User: The target is a Streptomyces protein of peptidase inhibitor family I36.

Target sequence: MRKHTARAMLIAGAMTLTTLATATPSQAAPGCAANAVCLWTKANGGGQLYTWKGGYVDLPSQFTDHVGSFRANRSAGFIDWKGGTKACRTVRAGDYADNYQKSFGKLIDAVGDKC

Starting nanobody, numbered sequentially along its chain: EVQLVESGGGLVQPGGSLRLSCAASGFTFSDALMSWVRQAPGKGLEWVATINWDGSDKDYVDSVKGRFTISRDNAKKSLYLQMNSLRAEDTAVYYCAAEPLDGPFDPTGTEYRGQGTLVTVSS

The predicted pose of the binder on its target:
């Protein structure tokens, strides 16, 4: 058994890329600009997209505690503020999650360049 | 090496209670988001509950709200699940799972889950 991101693993169709690109340009992982981190409000790149390109940012209200998926093309820190105390998840280029809403995605308030 | 070891499962009658424990090692426990997941016989994996680093934020699947309480003791590197008012549908193998703040991302979660502890709720 492998998978605790249990509901995320049922996105299996998205994870099983076709053996060869046949005519499904969008079957590639959700697009995210180079040197950016992309956050979506729903799983699997669904819902609204926020493209973060650096610097400290408090997330727009529709994304606060509602990051359902993400893809990182650069390093970042995902930040949860609680009463002045910071919890920061280190994010590296190449990191992604297709279903993040039962994990740290439900807690994120801000994004910064690093933890 | 990350290790998560669940315990406290057993046979209990409907309406009974059990307390599950998870002993963690090989990572900074206080820097990890912790969860309980379960797998009923012949079924897929179901998320049960999640608790943040200092225990101030807890979340539960609707079917267990009001009956189950997730908690953690960072000094003992332990995660707990207090299960009250147990029902037959709570029968499952229960697994502890971790998302460390500075660890690699594993979208499937397979490398940060223990071997599980069996809970059987039966008359």
């Amino acid at each position: 058994m492998r998978k605790h991101t249990a509901r995320a693993m049922l996105i299996a169709g998205a994870m099983t890329l076709t053996t060869l690109a046949t005519a499904t340009p969008s079957q590639a992982a959700p697009g995210c600009a180079a040197n950016a981190v992309c956050l979506w409000t729903k799983a699997n790149g669904g819902g609204q997209l926020y493209t973060w390109k650096g610097g400290y940012v408090d997330l727009p209200s529709q994304f606060t505690d509602h990051v359902g998926s993400f893809r990182a093309n650069r390093s970042a820190g995902f930040i949860d503020w609680k009463g002045g105390t910071k919890a920061c998840r280190t994010v590296r280029a190449g990191d992604y999650a297709d279903n993040y809403q039962k994990s740290f995605g439900k807690l994120i308030d801000a994004v910064g360049d690093k933890c | 090496e990350v290790q998560l070891v669940e315990s406290g499962g057993g046979l209990v009658q409907p309406g009974g209670s059990l307390r599950l424990s998870c002993a963690a090692s090989g990572f900074t426990f206080s820097d990890a988001l912790m969860s309980w997941v379960r797998q009923a016989p012949g079924k897929g994996l179901e998320w049960v509950a999640t608790i943040n680093w200092d225990g101030s934020d807890k979340d539960y699947v609707d079917s267990v709200k009001g009956r189950f309480t997730i908690s953690r003791d960072n000094a003992k590197k332990s995660l707990y699940l207090q299960m009250n008012s147990l029902r037959a549908e709570d029968t499952a193998v229960y697994y502890c799972a971790a998302e460390p703040l500075d660890g690699p991302f594993d979208p499937t979660g397979t490398e940060y889950r223990g071997q599980g502890t069996l809970v059987t709720v039966s008359s």

Model: Every structure and outcome here is predicted, and none comes from a binding measurement.

User: Round 1 makes Thr108Leu in the binder's CDR3. What happens?

Model: Predicted affinity decreases. Thr108 has no stable contact to lose, and the leucine variant cannot be placed reliably on the target, so the cause is unclear. The starting design remains the incumbent, the best so far and the basis for the next mutation.

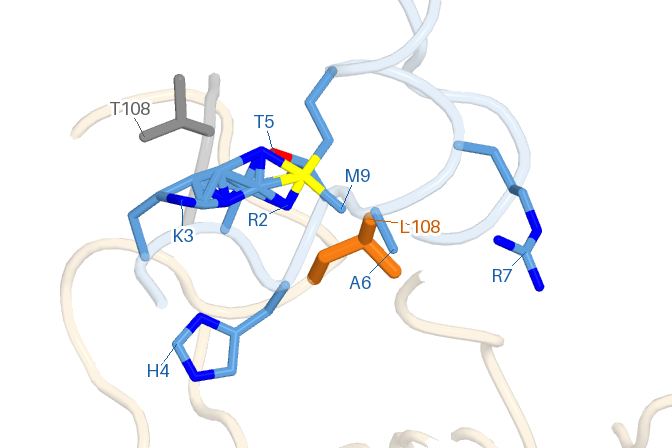
Thr108Leu is overlaid on the earlier pose near target Lys3, His4 and Thr5, with the old side chain gray, the new one orange and target residues blue. Only one of the repeated predictions is pictured each time, with dashes for its possible hydrogen bonds; only those that persist from model to model count as bonds in the text.

User: What about an aromatic ring there, Thr108Phe, in round 2?

Model: It also decreases predicted affinity. A residue with no steady partner becomes much bulkier, but the resulting pose is too uncertain to show why that hurts.

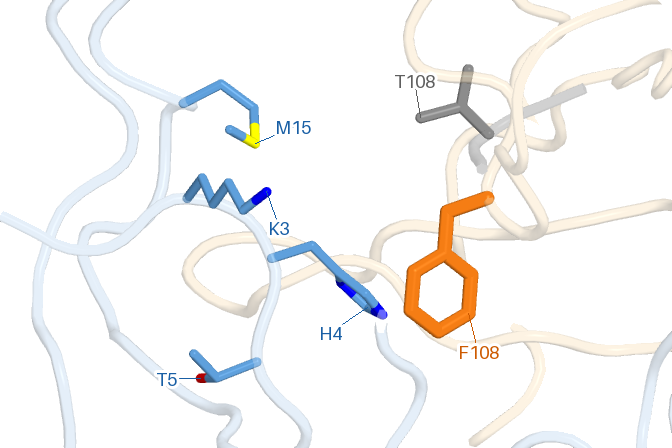
Thr108Phe is shown with target Lys3, His4, Thr5 and Met15.

User: Round 3 moves one position along, to Gly109His.

Model: Predicted affinity decreases. Gly109 makes no lasting contact, and the histidine's placement is unresolved. The loop may need glycine's backbone freedom here.

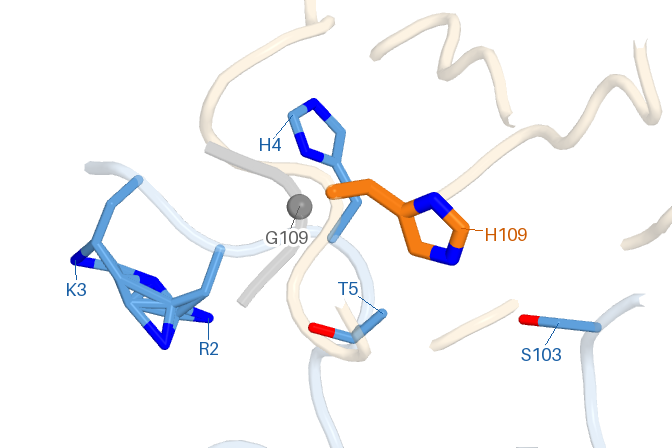
Gly109His is overlaid on the earlier pose near target Lys3, His4 and Ser103.

User: How does round 4 go, with Phe105Arg and Tyr112Phe in CDR3?

Model: The pair decreases predicted affinity. Binder Phe105 rests against target Phe70, Arg89, Asp95 and Tyr100, while binder Tyr112 has no steady partner. A positive charge beside target Arg89 is plausibly unfavorable, but there is no reliable pose, and the two mutations are not separated.

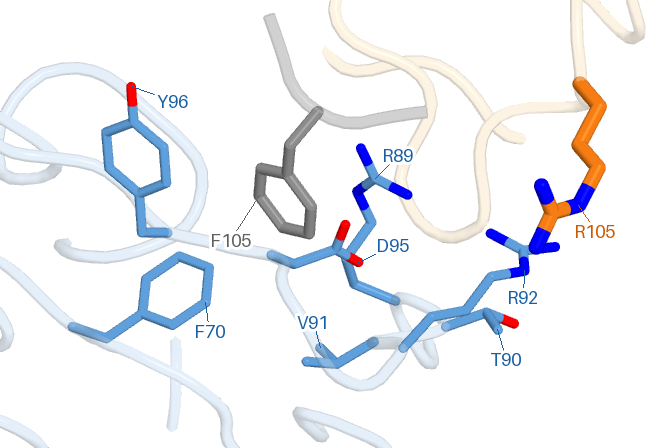
Phe105Arg is overlaid on the earlier pose among target Phe70, Arg89 and Asp95.

User: And Phe105Tyr alone, in round 5?

Model: Predicted affinity decreases, even with the ring preserved. The tyrosine's contacts are uncertain, but the site around target Phe70 may accommodate a hydroxyl poorly.

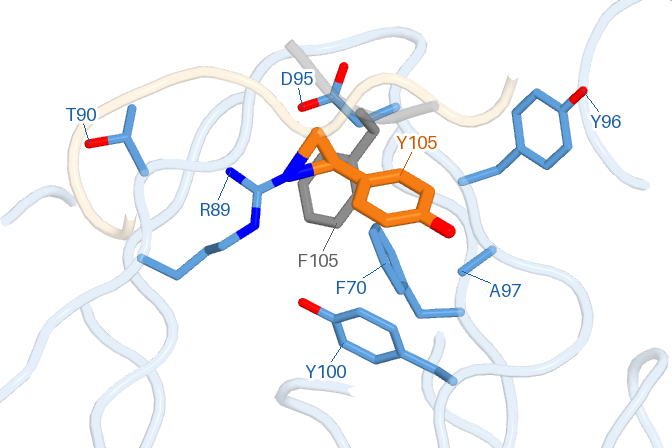
Phe105Tyr is shown with target Phe70, Arg89, Asp95 and Tyr100.

User: Round 6 combines Leu101Tyr and Thr108Ser in CDR3.

Model: Together they decrease predicted affinity. Binder Leu101 lies against target Arg89 and forms a backbone hydrogen bond with target Thr90, whereas binder Thr108 holds nothing steadily. Tyrosine may fit leucine's space badly, though without a dependable pose neither mutation can be singled out.

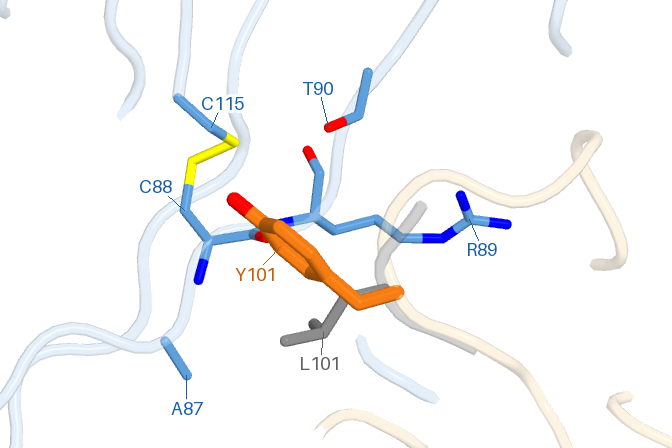
Leu101Tyr is overlaid on the earlier pose beside target Cys88, Arg89 and Thr90.

User: What does Leu101Gly do in round 7?

Model: It decreases predicted affinity, so the starting design is still the incumbent. No clear pose emerges, but glycine removes the side chain that meets target Arg89 and may loosen the backbone that pairs with target Thr90.

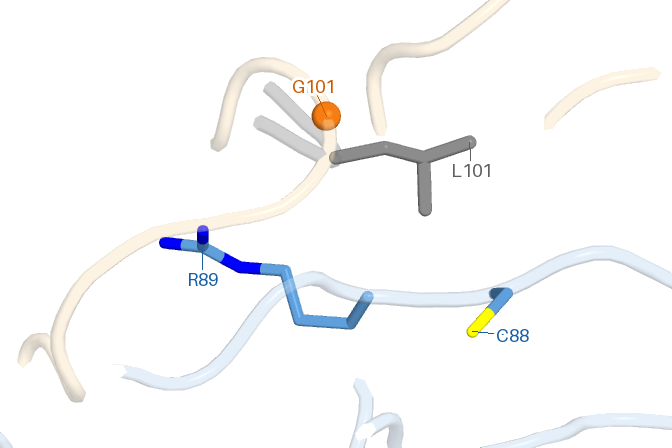
Leu101Gly is overlaid on the earlier pose beside target Cys88 and Arg89.

User: Round 8 makes Thr110Phe and Glu111Gly, further along CDR3.

Model: Predicted affinity increases greatly, and this variant becomes the incumbent. Neither old residue has a stable contact. The new Phe110 lies against Lys102 and Ser103 in a target loop, while binder Gly111 remains unpartnered.

The pose also shifts. Binder Asp57 switches its salt bridge from target Lys106 to Lys82, binder Asp59 pairs with target Lys106, and binder Asp102 settles against target Thr90. The ring plausibly covers the hydrocarbon part of target Lys102 while glycine lets CDR3 adjust, but the gain belongs to the pair.

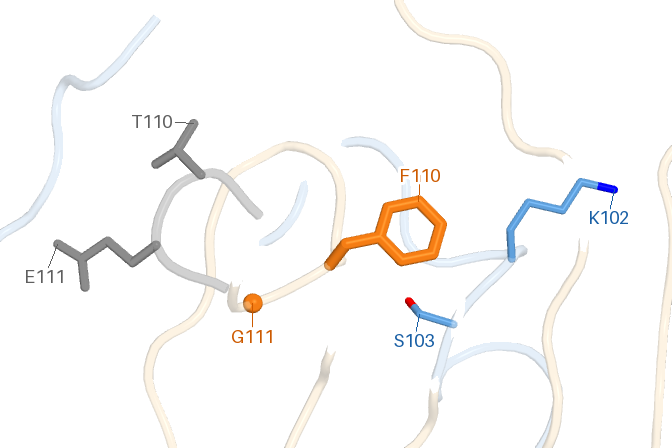
Thr110Phe and Glu111Gly are shown near target Lys102 and Ser103, with the old binder overlaid on the new pose.

User: In round 9, what comes of Asp57Leu in CDR2 with Phe105Gln?

Model: A large decrease in predicted affinity. The binder gives up both the charge that pairs with target Lys82 and the ring nestled among target Phe70, Arg89, Val91, Asp95 and Tyr100. Either loss could matter, and the new arrangement is uncertain.

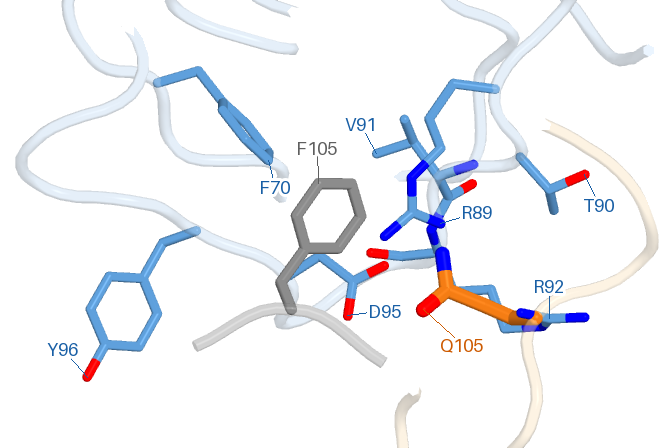
Phe105Gln is overlaid on the earlier pose among target Phe70, Arg89, Val91 and Asp95.

User: Round 10 pairs Pro100Asn with Phe110Tyr in CDR3.

Model: Predicted affinity decreases sharply. In the incumbent, the Pro100 backbone hydrogen-bonds to target Arg89, and the Phe110 ring covers target Lys102 and Ser103. The variant has no trustworthy pose, so lost proline rigidity and a poorly accommodated hydroxyl both remain possibilities.

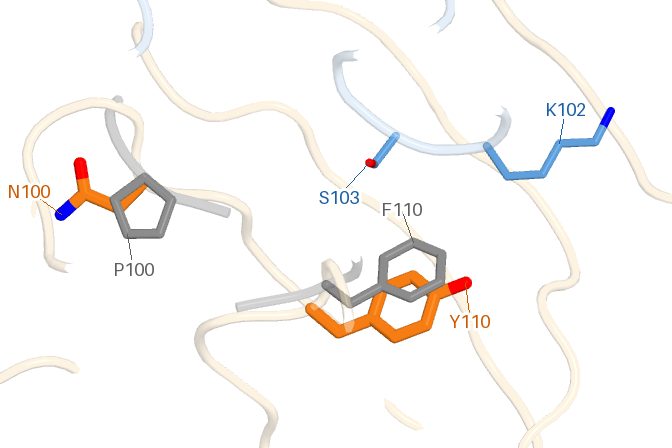
Phe110Tyr and Pro100Asn are shown with target Lys102 and Ser103.

User: How do Asp106Gly and Pro107Ala, in the middle of CDR3, fare in round 11?

Model: They increase predicted affinity, and both are carried forward. Binder position 106 only grazes target Tyr96 and Ala97, before and after. Binder Ala107 loses proline's packing against target Tyr96 but keeps the backbone hydrogen bonds to target Asp98 and Asn99.

A backbone hydrogen bond to target Ser103 passes from binder Gly109 to Thr108, and binder Asp57 loses its salt bridge. These contacts do not clearly explain the gain, though shedding a negative charge near target Asp98 might help.

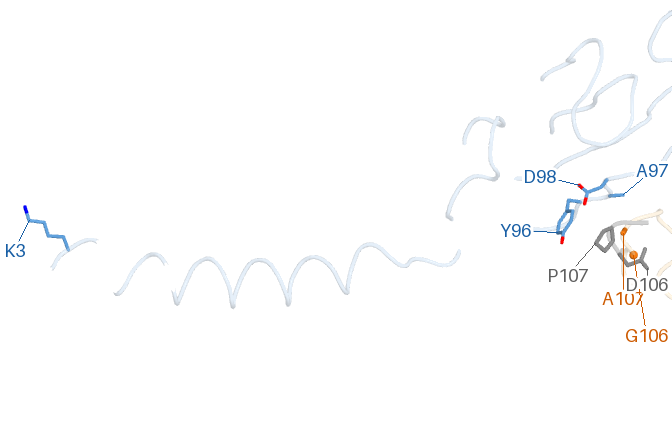
Pro107Ala and Asp106Gly are shown with target Tyr96, Ala97 and Asp98.

User: Round 12 repeats Phe105Tyr on this incumbent.

Model: Predicted affinity decreases steeply. Tyrosine still meets target Phe70, Asp95 and Tyr100 and adds a hydrogen bond to the backbone of target Thr90, but it loses packing against target Arg89 and Val91. Elsewhere, binder Asp31 and Gly106 gain backbone hydrogen bonds, while binder Glu99, Asp102 and Gly103 lose contacts. Accommodating the hydroxyl seems to disturb the loop more than the new bonds repay.

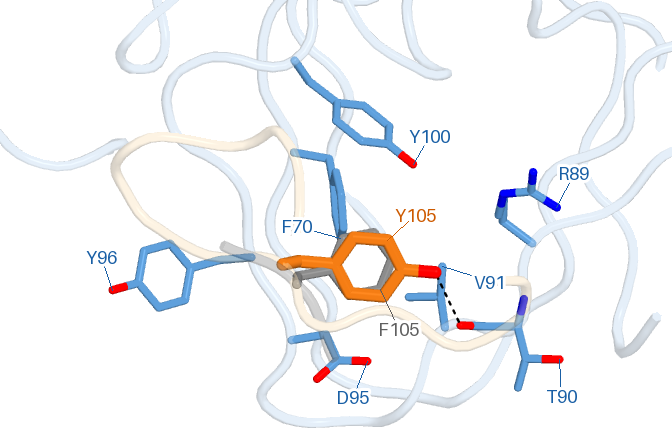
Phe105Tyr is shown with target Phe70, Arg89, Thr90 and Val91.

User: And Leu101Glu in round 13?

Model: That strongly decreases predicted affinity. The backbone bond to target Thr90 survives, but leucine's packing against target Cys88 and Arg89 disappears, and glutamate forms no salt bridge with that arginine. Among other changes, binder Asp57 regains target Lys82 while binder Ser56 loses it. Position 101 appears to favor leucine's nonpolar shape over a complementary charge.

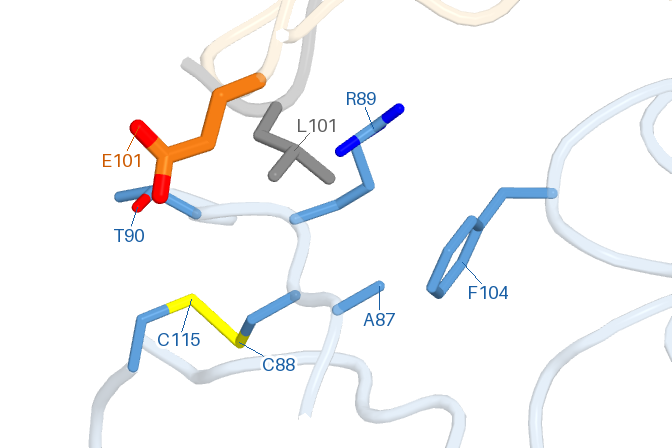
Leu101Glu is shown with target Cys88, Arg89 and Thr90.

User: Round 14 returns to Thr108Phe.

Model: This time predicted affinity increases, giving a new incumbent. Phe108 keeps threonine's backbone hydrogen bond to target Ser103 and adds packing against target Asn99, although binder Ala107 loses its backbone bonds to target Asp98 and Asn99. The same mutation is unfavorable in round 2, so the intervening CDR3 changes probably position the ring where it is useful.

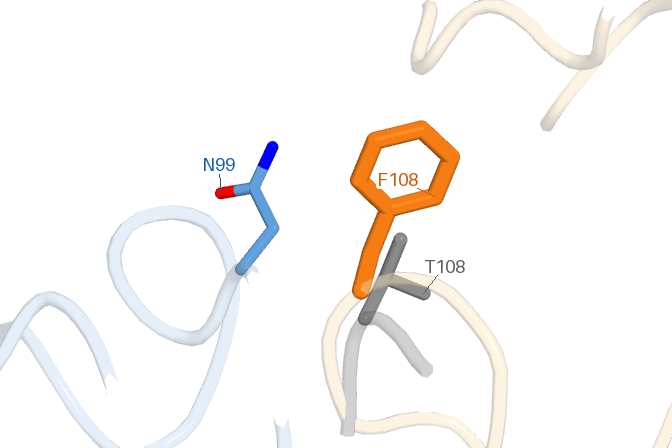
Thr108Phe is shown beside target Asn99.

User: What about Asp57Val with Phe105Gly in round 15?

Model: Predicted affinity decreases greatly. Binder Asp57 has no steady partner by now, whereas glycine strips away the ring that meets target Phe70, Arg89, Asp95 and Tyr100. That emptied site is the likelier cause, but the mutations come together and the pose is unresolved.

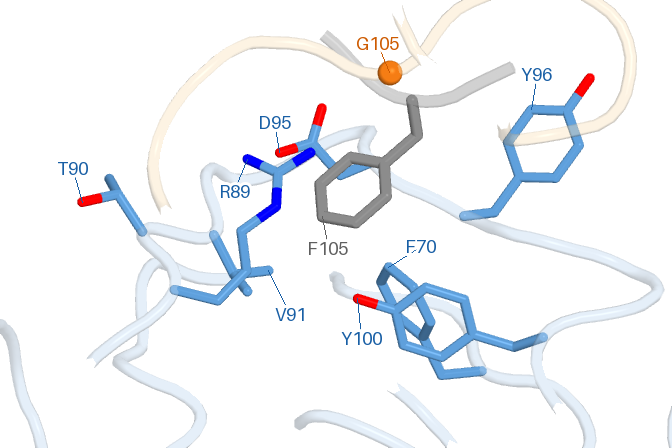
Phe105Gly is overlaid on the earlier pose among target Phe70, Arg89, Asp95 and Tyr100.

User: Round 16 makes Gly111Met.

Model: The result is a large decrease in predicted affinity. Glycine has no lasting contact, methionine only brushes target Ala8, and the pose shifts. Glycine's small size or flexibility may support the loop's shape without touching the target.

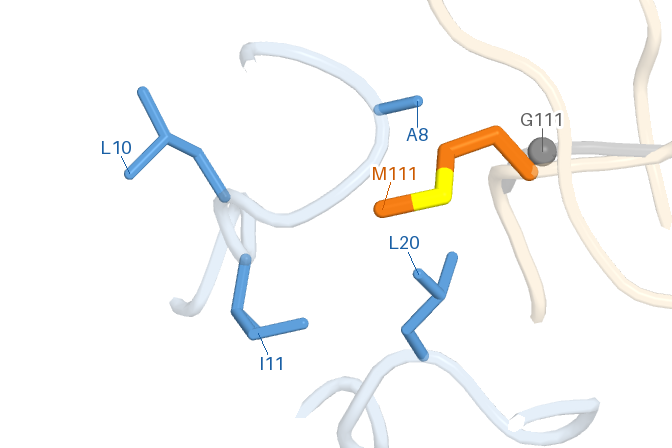
Gly111Met is shown near target Ala8, Leu10 and Ile11, with the old binder overlaid on the new pose.

User: What follows from Glu99Leu and Phe105Asp, both in CDR3, in round 17?

Model: Predicted affinity decreases sharply. Binder Glu99 forms a salt bridge with target Arg89 and hydrogen bonds to target Tyr100, Ser103 and the Phe104 backbone, none of which a leucine side chain can supply. Aspartate meanwhile replaces the ring with a like charge near target Asp95. Both could hurt, though the variant cannot be placed reliably.

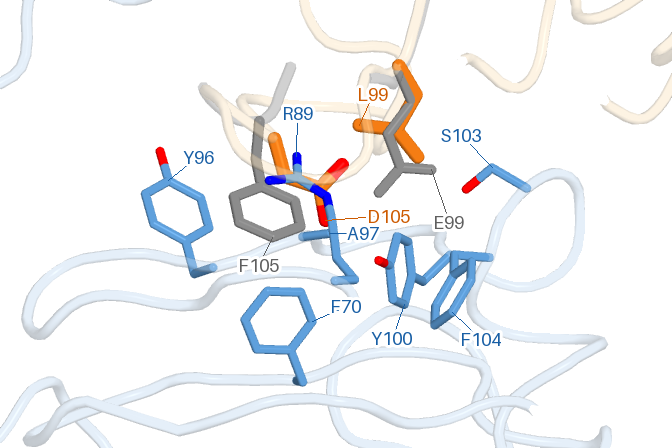
Phe105Asp and Glu99Leu are overlaid on the earlier pose near target Phe70, Arg89, Tyr100 and Ser103.

User: Round 18 makes Pro100Thr.

Model: Predicted affinity is essentially unchanged, and the incumbent stays. Threonine preserves the backbone hydrogen bond to target Arg89, so that contact does not require proline. Binder Asp102 trades its packing against target Thr90 and its salt bridge with target Arg92 for a backbone hydrogen bond to the same arginine.

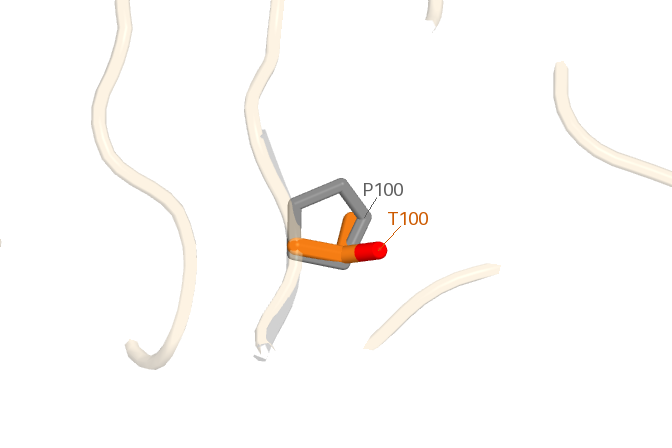
Pro100Thr is shown in close-up, with no target residue near enough to draw.

User: And Glu99Pro in round 19?

Model: It greatly decreases predicted affinity. The pose is uncertain, but proline cannot reproduce glutamate's salt bridge to target Arg89 or its side-chain hydrogen bonds, and it may also distort the base of CDR3.

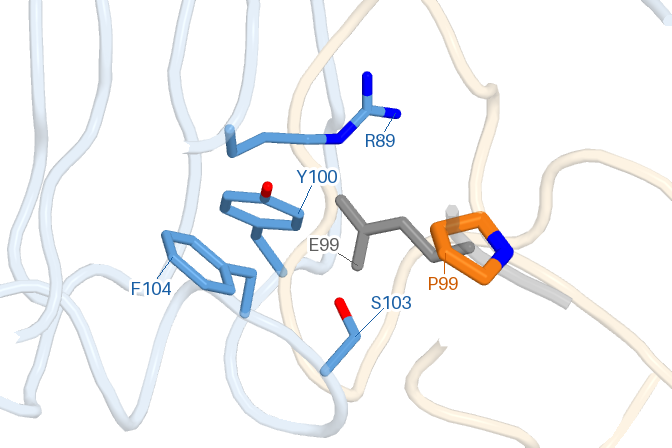
Glu99Pro is overlaid on the earlier pose near target Arg89, Tyr100, Ser103 and Phe104.

User: Which design is best overall?

Model: The incumbent from round 14, carrying Asp106Gly, Pro107Ala, Thr108Phe, Thr110Phe and Glu111Gly. Its predicted affinity is far above that of the start, and its interface is modelled with confidence.

Final sequence: EVQLVESGGGLVQPGGSLRLSCAASGFTFSDALMSWVRQAPGKGLEWVATINWDGSDKDYVDSVKGRFTISRDNAKKSLYLQMNSLRAEDTAVYYCAAEPLDGPFGAFGFGYRGQGTLVTVSS

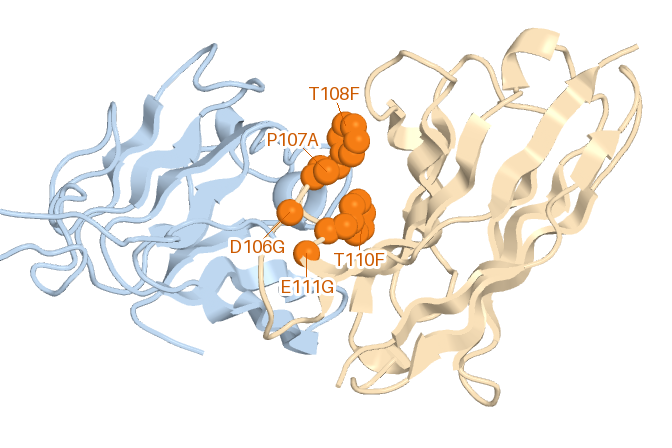
The final complex shows the target in pale blue and the binder in pale orange, with side chains that differ from the start as orange spheres.

User: What does this target want from a binder?

Model: The predictions favor a CDR3 built around target Arg89. The binder supplies Glu99 for charge and hydrogen bonding, nonpolar Leu101, the plain aromatic ring of Phe105, and backbone bonds from positions 100, 103 and 104. Binder Phe110, introduced with Gly111, covers target Lys102 and Ser103. Binder Phe108 reaches target Asn99, but helps only in the altered loop, which also carries the small Gly106 and Ala107.

Outside CDR3, binder Leu33 and Trp53 cover target Phe104 and Leu107, while binder Trp47, Thr50, Ser56 and Asp59 engage target lysines, though no round varies these positions.

The predictions argue against replacing the binder's Phe105, even with tyrosine, removing the acid at 99, putting glycine or glutamate at 101, or adding bulk at glycines 109 and 111.